# Shaping a nanobody against a Rieske domain

A lone tryptophan marks the first strand of the target, a Rieske domain-containing protein from Bacteroidota. The site runs along this strand and across a neighbouring strand and helix, mixing hydrophobic side chains with charged ones.

The target sequence is: MEWIKIFESSSRAEEVLKENHPRLLMVREKRICIVKREGKIYAVQNSCTHSAGSLHLGTINFKGELVCPQHQYQFNLKTGRENSQRSADLECYPIRESDDGVFIGI

The binder is a nanobody (VHH), which starts as: QVQLAESGGGLVQPGGSLRLSCSASGGISNFFSMGWYRQAPGKQRELVASIYNSPSGSTNYADSVKGRFTISRDNVEKRVYLEMNNLKPEDTAVYYCNAWRDLREYWGQGTQVTVSS

In silico complex, binder last:
Amino acid sequence: MEWIKIFESSSRAEEVLKENHPRLLMVREKRICIVKREGKIYAVQNSCTHSAGSLHLGTINFKGELVCPQHQYQFNLKTGRENSQRSADLECYPIRESDDGVFIGI
Amino acid sequence: QVQLAESGGGLVQPGGSLRLSCSASGGISNFFSMGWYRQAPGKQRELVASIYNSPSGSTNYADSVKGRFTISRDNVEKRVYLEMNNLKPEDTAVYYCNAWRDLREYWGQGTQVTVSS
Repeated sequence: MEWIKIFESSSRAEEVLKENHPRLLMVREKRICIVKREGKIYAVQNSCTHSAGSLHLGTINFKGELVCPQHQYQFNLKTGRENSQRSADLECYPIRESDDGVFIGI
Repeated sequence: QVQLAESGGGLVQPGGSLRLSCSASGGISNFFSMGWYRQAPGKQRELVASIYNSPSGSTNYADSVKGRFTISRDNVEKRVYLEMNNLKPEDTAVYYCNAWRDLREYWGQGTQVTVSS
């Protein structure tokens, strides 16, 4: 596992990432969906496991689940698990935040 | 306003070498990745190499250039380099510097590399 700095600081990440607004990150040809929610940053694969839809174009529901825009499959941000286990879990990437930066483990 | 500037392109014979250089206004330290893409006439732009902001300075290469091209980062000179060896006619393309910062992608204007007898 390699740690790649994606923001210079937690403060900078706070300025760039809007609460509950999925964003696309490209690292090593991987498409990663990044979401800030309740003071934490989550990173999951961007491709929906049901339809290959782009998860960064989706929404966050009231339970804090990532909702695919195509067929409304709902994924847990912490575990990647699809709500009814109708499709495979999303790959999840660890995030570390510190005064020295925000890092993603690939 | 981020501005990327490439240099080092040109005409070279097959088997020859070139070194491309990319600089960014304000330096390169704030980008989490920098790299090179290329586009030949009538083809889609493709990744050549990337280098990431990590302690190991990890890199990624397209299969077609592995073993011939080397990407490197020089924080003192504030440049990213692409060392291209054993060049082939199929490496002929416009080469673009690419960089990512704060979830935003930036592109240079491109530099022409031509490999021809």

Every structure here is computed, and every effect on binding reflects a model's assessment of the interface, with nothing measured. Numbering runs sequentially along each chain and follows no antibody scheme.

At the outset, the binder's CDR2 lies along target residues E2 to K5, CDR1 reaches I6 and E8, and CDR3 meets a largely hydrophobic patch around F7 and L25. Each round makes one or more replacements in the parent sequence, meaning the best design so far, and is judged against it.

## Round 1: position 55

The first replacement is P to K at position 55, in CDR2, where the proline only grazes target W3. The change is predicted to strengthen binding greatly, and K55 enters the parent sequence.

The lysine hardly reaches W3 either, although binder N30 gains a hydrogen bond to target K5. Proline restricts the backbone, so removing it may let CDR2 settle more comfortably. The local contacts do not explain a gain this large.

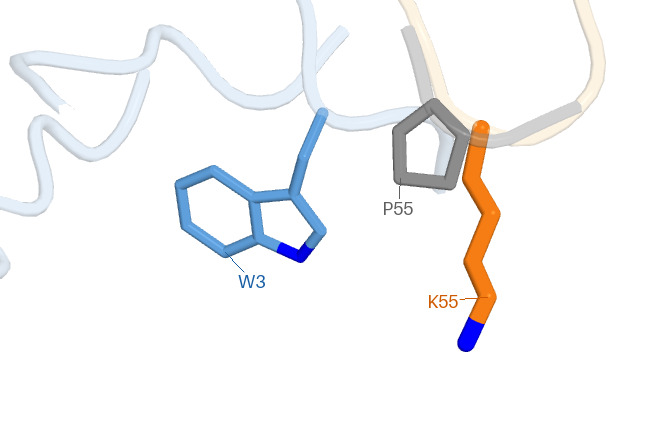
P to K at position 55 beside target W3, with the old side chain in gray, the new one in orange and target residues in blue. Here and below, any dashes link polar atoms that lie close in one sampled model; the text follows the consensus of the predictions, so the two can differ.

## Round 2: position 53

Next comes N to A at position 53. This CDR2 asparagine rests against target K5, and the two share a backbone-to-backbone hydrogen bond. The variant ranks worse and is set aside.

Alanine keeps the backbone bond but loses the other contact with K5. Binder N30 also loses its hydrogen bonds to target K5 and E8, suggesting that the side chain at 53 helps organize its surroundings.

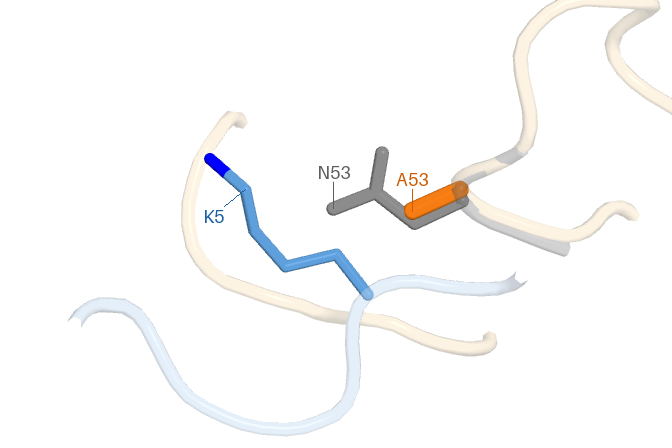
N to A at position 53, with target K5.

## Round 3: positions 52 and 103

Two replacements come together: Y to V at position 52 and L to S at position 103. In CDR2, Y52 lies against target I4, V27 and R28 and hydrogen-bonds to the R28 backbone. In CDR3, L103 contacts target F7, R23 and L25. The pair is predicted to destabilize the complex severely and is dropped.

The model can no longer place the binder reliably. Both replacements shrink side chains that cover hydrophobic surface, but this round cannot divide the blame.

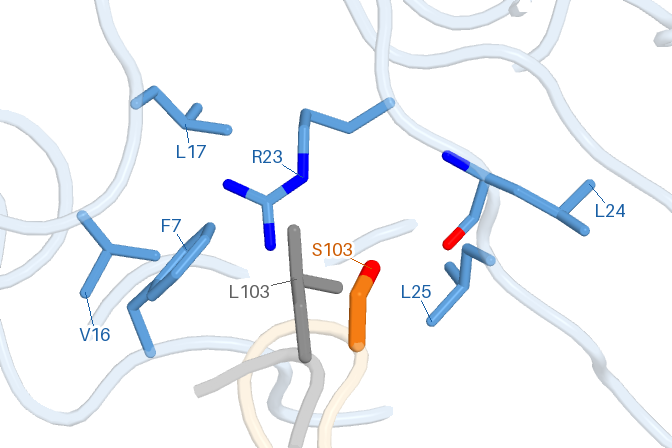
L to S at position 103, overlaid on the parent's pose, with target F7, V16, L17, R23, L24 and L25.

## Round 4: positions 29 and 104

This round pairs S to D at position 29, in CDR1, with R to V at position 104, in CDR3. The serine brushes target K5, while the arginine has no consistent partner on the target. Together they are expected to reduce affinity, so the parent sequence stands.

Neither new residue makes a lasting contact. Both make the binder's net charge more negative, but the contacts offer no explanation.

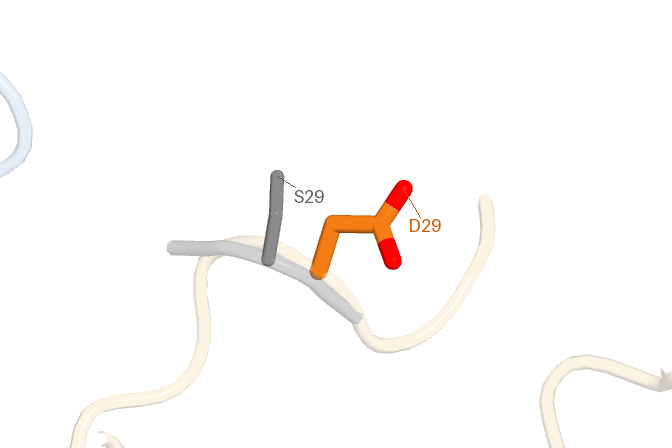
S to D at position 29, with no target residue near enough to draw.

## Round 5: position 53

The replacement is N to R at position 53, exchanging the asparagine beside target K5 for a long, positive side chain. Predicted binding is essentially unchanged, and N53 stays.

Arginine preserves the contact and backbone bond with K5 and adds a salt bridge to target E8. However, it also brings positive charge near K5, and binder N30 loses its hydrogen bonds to K5 and E8. These effects plausibly cancel.

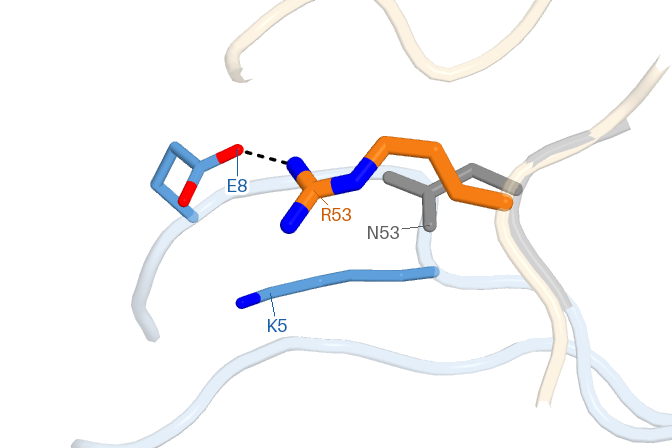
N to R at position 53, with target K5 and E8.

## Round 6: position 58

Here the change is S to G at position 58, in CDR2. The serine hydrogen-bonds to target E2 and R28, and its backbone also bonds to E2. The model predicts much weaker binding, and the serine is retained.

Glycine only skims those residues, and the bonds from binder N30 to target K5 and E8 vanish too. Losing the hydroxyl while loosening the backbone probably releases this end of CDR2.

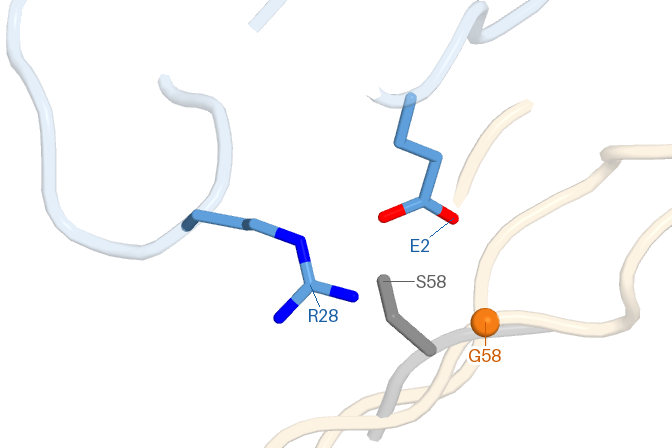
S to G at position 58, with target E2 and R28.

## Round 7: position 53

With N to H at position 53, a polar ring replaces the amide next to target K5. This design ranks worse than the parent sequence and goes no further.

Histidine keeps both the contact and the backbone bond with K5, while binder N30 loses its bond to that lysine. The rigid ring may fit less well, though arginine lost the same bond with no net penalty, so the contacts leave the result unclear.

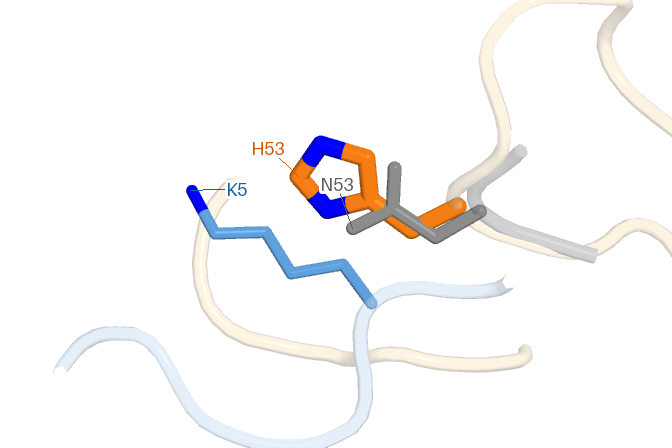
N to H at position 53, with target K5.

## Round 8: position 53

Now N to F at position 53 puts a nonpolar ring where asparagine pairs with target K5. A large drop in affinity is expected, and N53 remains.

Phenylalanine holds no stable contact, so even the backbone bond is gone, as is the backbone bond from binder S58 to target E2. The position seems to suit a polar, nonaromatic side chain that reaches K5 while leaving the backbones paired.

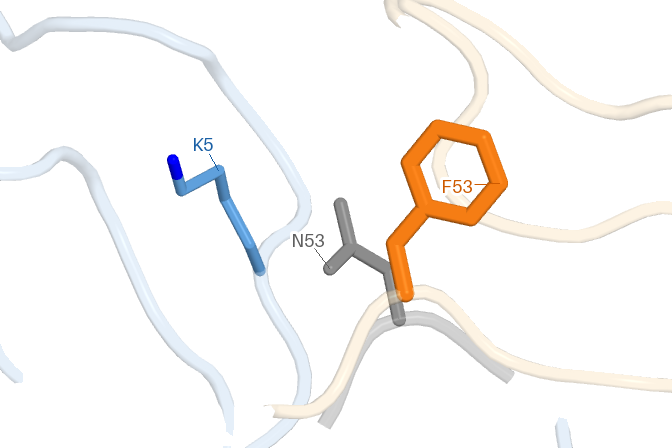
N to F at position 53, with target K5.

## Round 9: positions 30 and 56

The replacements are N to K at position 30 and S to Y at position 56. N30, in CDR1, hydrogen-bonds to target K5 and E8, and S56, in CDR2, to target E2. The combination is predicted to weaken binding and is not kept.

K30 touches E8 without forming a salt bridge, Y56 finds no regular partner, and binder S58 loses its backbone bond to E2. Either larger side chain could be responsible for the decline.

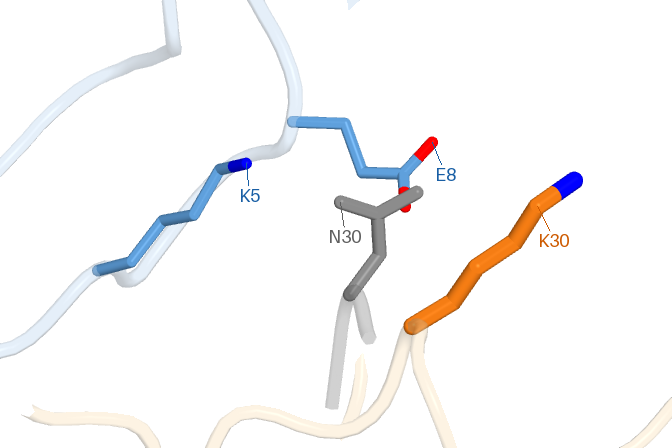
N to K at position 30, with target K5 and E8.

## Round 10: position 52

This time Y to K at position 52 is the only replacement. The tyrosine spans target I4, V27 and R28 and bonds to the R28 backbone. The variant ranks far worse, so Y52 stays.

No dependable binding arrangement emerges. Lysine lacks the broad ring that covers I4 and V27, and it would bring positive charge near R28. A need for that ring would also fit the valine variant in round 3.

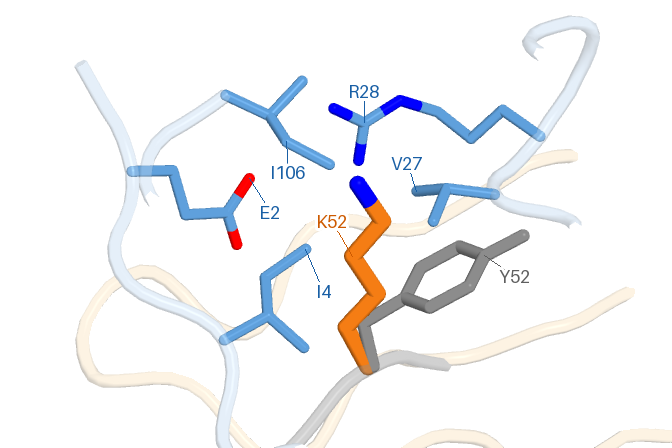
Y to K at position 52, overlaid on the parent's pose, with target E2, I4, V27, R28 and I106.

## Round 11: positions 54 and 55

Neighbours in CDR2 change together: S to N at position 54 and K to M at position 55. The serine fits against target E2 and I4 and hydrogen-bonds to E2, while the lysine grazes target W3. The complex is predicted to be strongly destabilized, and both replacements are discarded.

N54 still bonds to E2 but loses the close fit, and M55 makes no persistent contact. Binder N53 loses its backbone bond to target K5. The loop appears to shift, although neither replacement can be singled out.

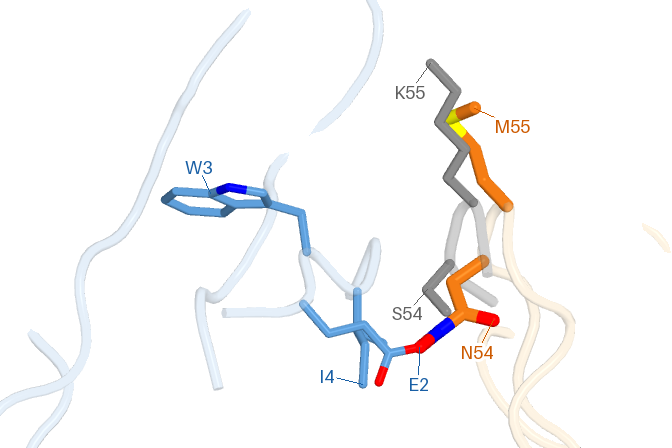
S to N at position 54 and K to M at position 55, with target E2, W3 and I4.

## Round 12: position 54

The replacement S to L at position 54 removes the hydroxyl that bonds to target E2 and adds bulk beside target I4. It is expected to reduce affinity sharply, leaving the parent sequence unchanged.

Leucine touches both residues but cannot supply the hydrogen bond. As in the asparagine variant, binder N53 loses its backbone bond to target K5, and binder N30 its bonds to K5 and E8. Larger side chains at 54 may push the loop away from the strand.

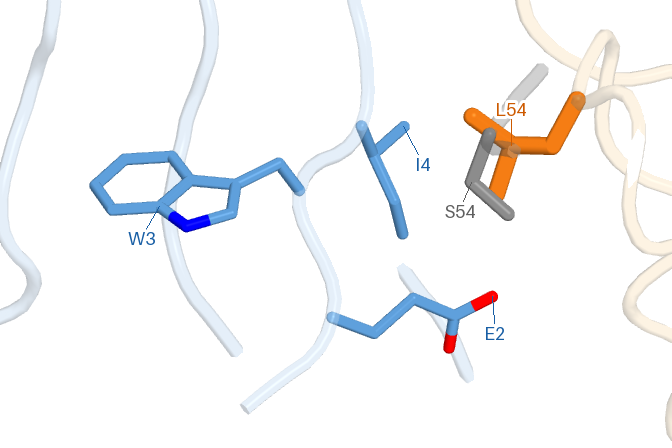
S to L at position 54, with target E2, W3 and I4.

## Round 13: positions 29 and 34

In CDR1, S to D at position 29 is combined with M to I at position 34. The serine brushes target K5, and the methionine has no regular target contact. This pair is predicted to stabilize the complex, and both join the parent sequence.

D29 still only brushes K5, and I34 stays off the interface. Aspartate may benefit from the nearby positive charge, or isoleucine may adjust the nanobody's core beneath the loop. D29 also appeared in round 4, with a different partner and the opposite outcome, so neither replacement can take the credit.

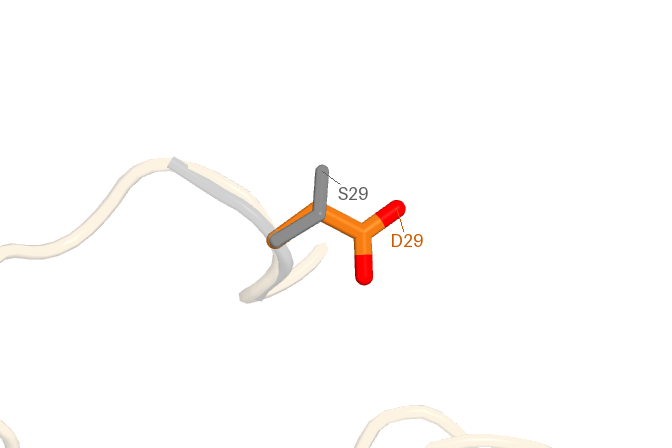
S to D at position 29, with no target residue close enough to show.

## Round 14: position 32

The next replacement is F to A at position 32, in CDR1, where the ring touches target I4, I6, L25 and V27. Affinity is expected to be enhanced, and A32 is carried forward.

Alanine touches only I6, and several hydrogen bonds disappear, including that from binder Y52 to the target R28 backbone. Meanwhile binder W100 reaches target L24, and framework residues L47 and N60 engage target E29. The ring may have acted as a wedge, whose removal lets other parts of the binder settle.

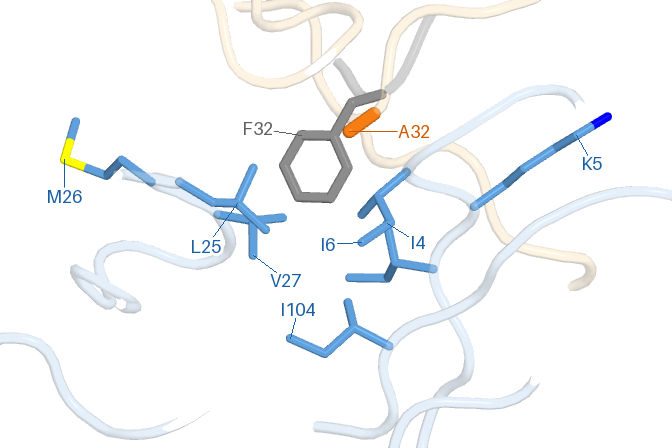
F to A at position 32, with target I4, K5, I6, L25, M26, V27 and I104.

## Round 15: position 32

With A to I at position 32, a branched side chain replaces the methyl group touching target I6. The design ranks about level with the parent sequence, which keeps A32.

Isoleucine adds contact with target V27, but binder W100 loses target L24 and L25, and binder D102 loses target F7. Moderate bulk here seems to trade one set of contacts for another.

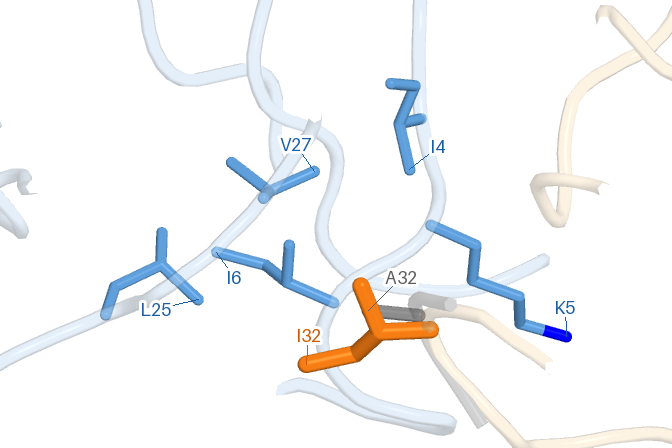
A to I at position 32, with target I4, K5, I6, L25 and V27.

## Round 16: position 103

The change is L to Q at position 103. In the current parent, this leucine nestles among target F7, L17, R23, L25 and I34, and its backbone hydrogen-bonds to R23. Binding is predicted to weaken drastically, so L103 is kept.

The model finds no convincing placement for the variant. Glutamine is similar in size, but burying its amide among mostly hydrophobic residues is probably costly.

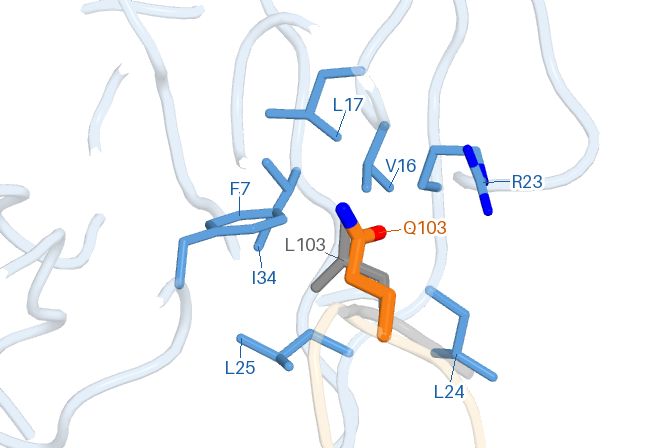
L to Q at position 103, with target F7, V16, L17, R23, L24, L25 and I34.

## Round 17: position 55

The replacement K to W at position 55 installs a large ring where lysine makes glancing contact with target W3. The result ranks far worse, and K55 stays.

The two tryptophans do meet, but binder N53 no longer rests against target K5. Closer contact with W3 evidently does not pay. With proline also ranking well below lysine, this position may prefer a flexible, charged residue facing solvent.

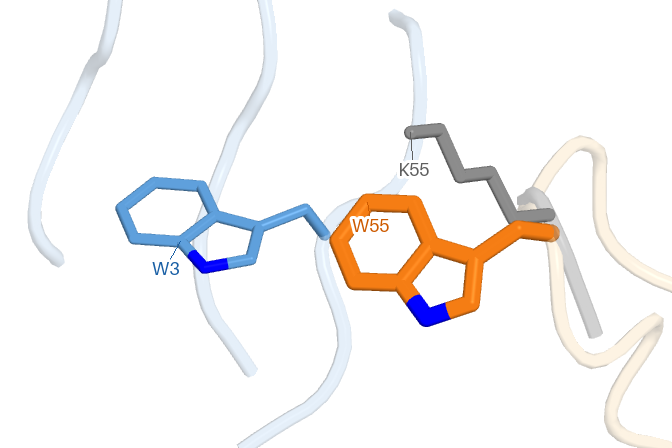
K to W at position 55, with target W3.

## Round 18: position 103

Here L to I at position 103 exchanges isomers in the pocket formed by target F7, L17, R23, L25 and I34. The replacement is predicted to destabilize the complex greatly and is rejected.

Again the binder cannot be placed with confidence. Isoleucine is just as hydrophobic but branches closer to the backbone. Taken with the glutamine result, this suggests that the pocket selects for shape as well as nonpolar character.

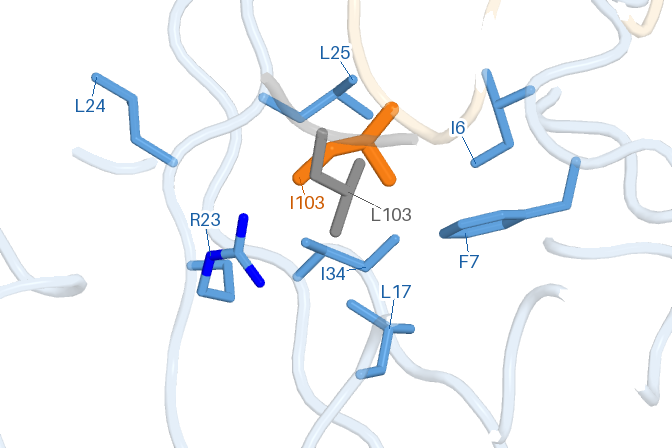
L to I at position 103, with target I6, F7, L17, R23, L24, L25 and I34.

## Round 19: position 32

The replacement A to S at position 32 adds a hydroxyl to the side chain touching target I6. Expected affinity is about the same, and alanine remains.

Serine keeps the I6 contact. Hydrogen bonds return from binder N30 to target K5 and from binder S56 and S58 to target E2, while S58 loses its bond to target R28 and binder Y52 loses contact with target V27. These shifts appear to balance.

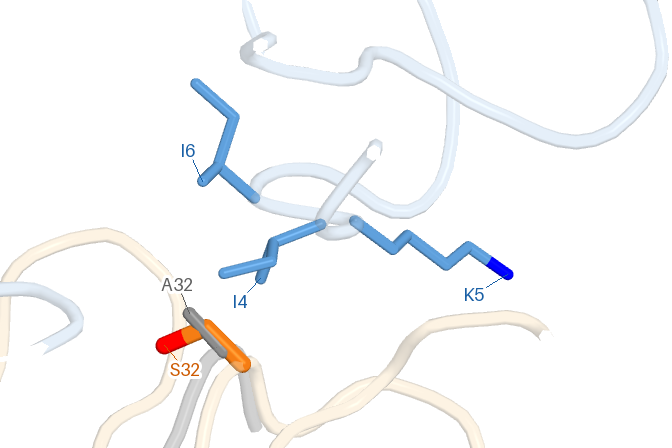
A to S at position 32, with target I4, K5 and I6.

## The resulting design

The best design comes from round 14 and carries D29, A32, I34 and K55. It ranks far better than the start, and its modelled interface is confident.

Its sequence is: QVQLAESGGGLVQPGGSLRLSCSASGGIDNFASIGWYRQAPGKQRELVASIYNSKSGSTNYADSVKGRFTISRDNVEKRVYLEMNNLKPEDTAVYYCNAWRDLREYWGQGTQVTVSS

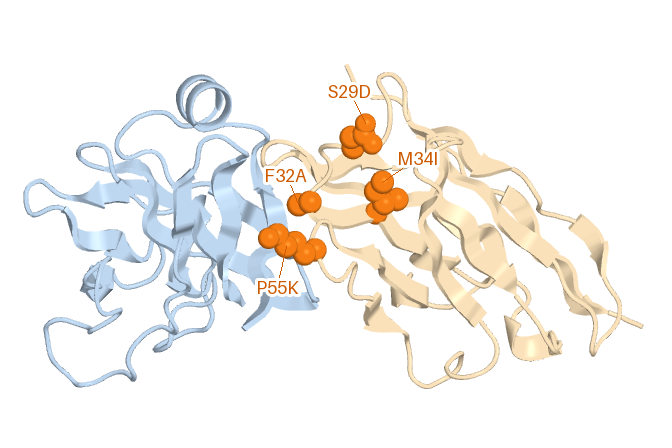
The whole final complex, with the target in pale blue, the binder in pale orange and side chains that differ from the start as orange spheres.

## What this target wants from a binder

The predictions favor two anchors: leucine at binder position 103, in the pocket around target F7, L17, L25 and I34, and tyrosine at 52, across target I4, V27 and R28. Around the leucine, binder W100 covers target L24 to M26, and binder R101 and D102 form salt bridges with target E8 and R12, respectively, though these three binder positions were never varied.

Along the target's first strand, the predictions favor compact polar residues. Binder S54 and S58 hydrogen-bond to target E2, and binder N53 pairs its backbone with target K5, with arginine a comparable alternative. Lysine is preferred at 55. At 32, alanine outranks phenylalanine, and serine or isoleucine does about as well as alanine.

The predictions argue against rings at 32, 53 and 55, extra bulk at 54, glycine at 58 and lysine at 52. At 103, they warn against both a polar side chain and a seemingly conservative change of shape.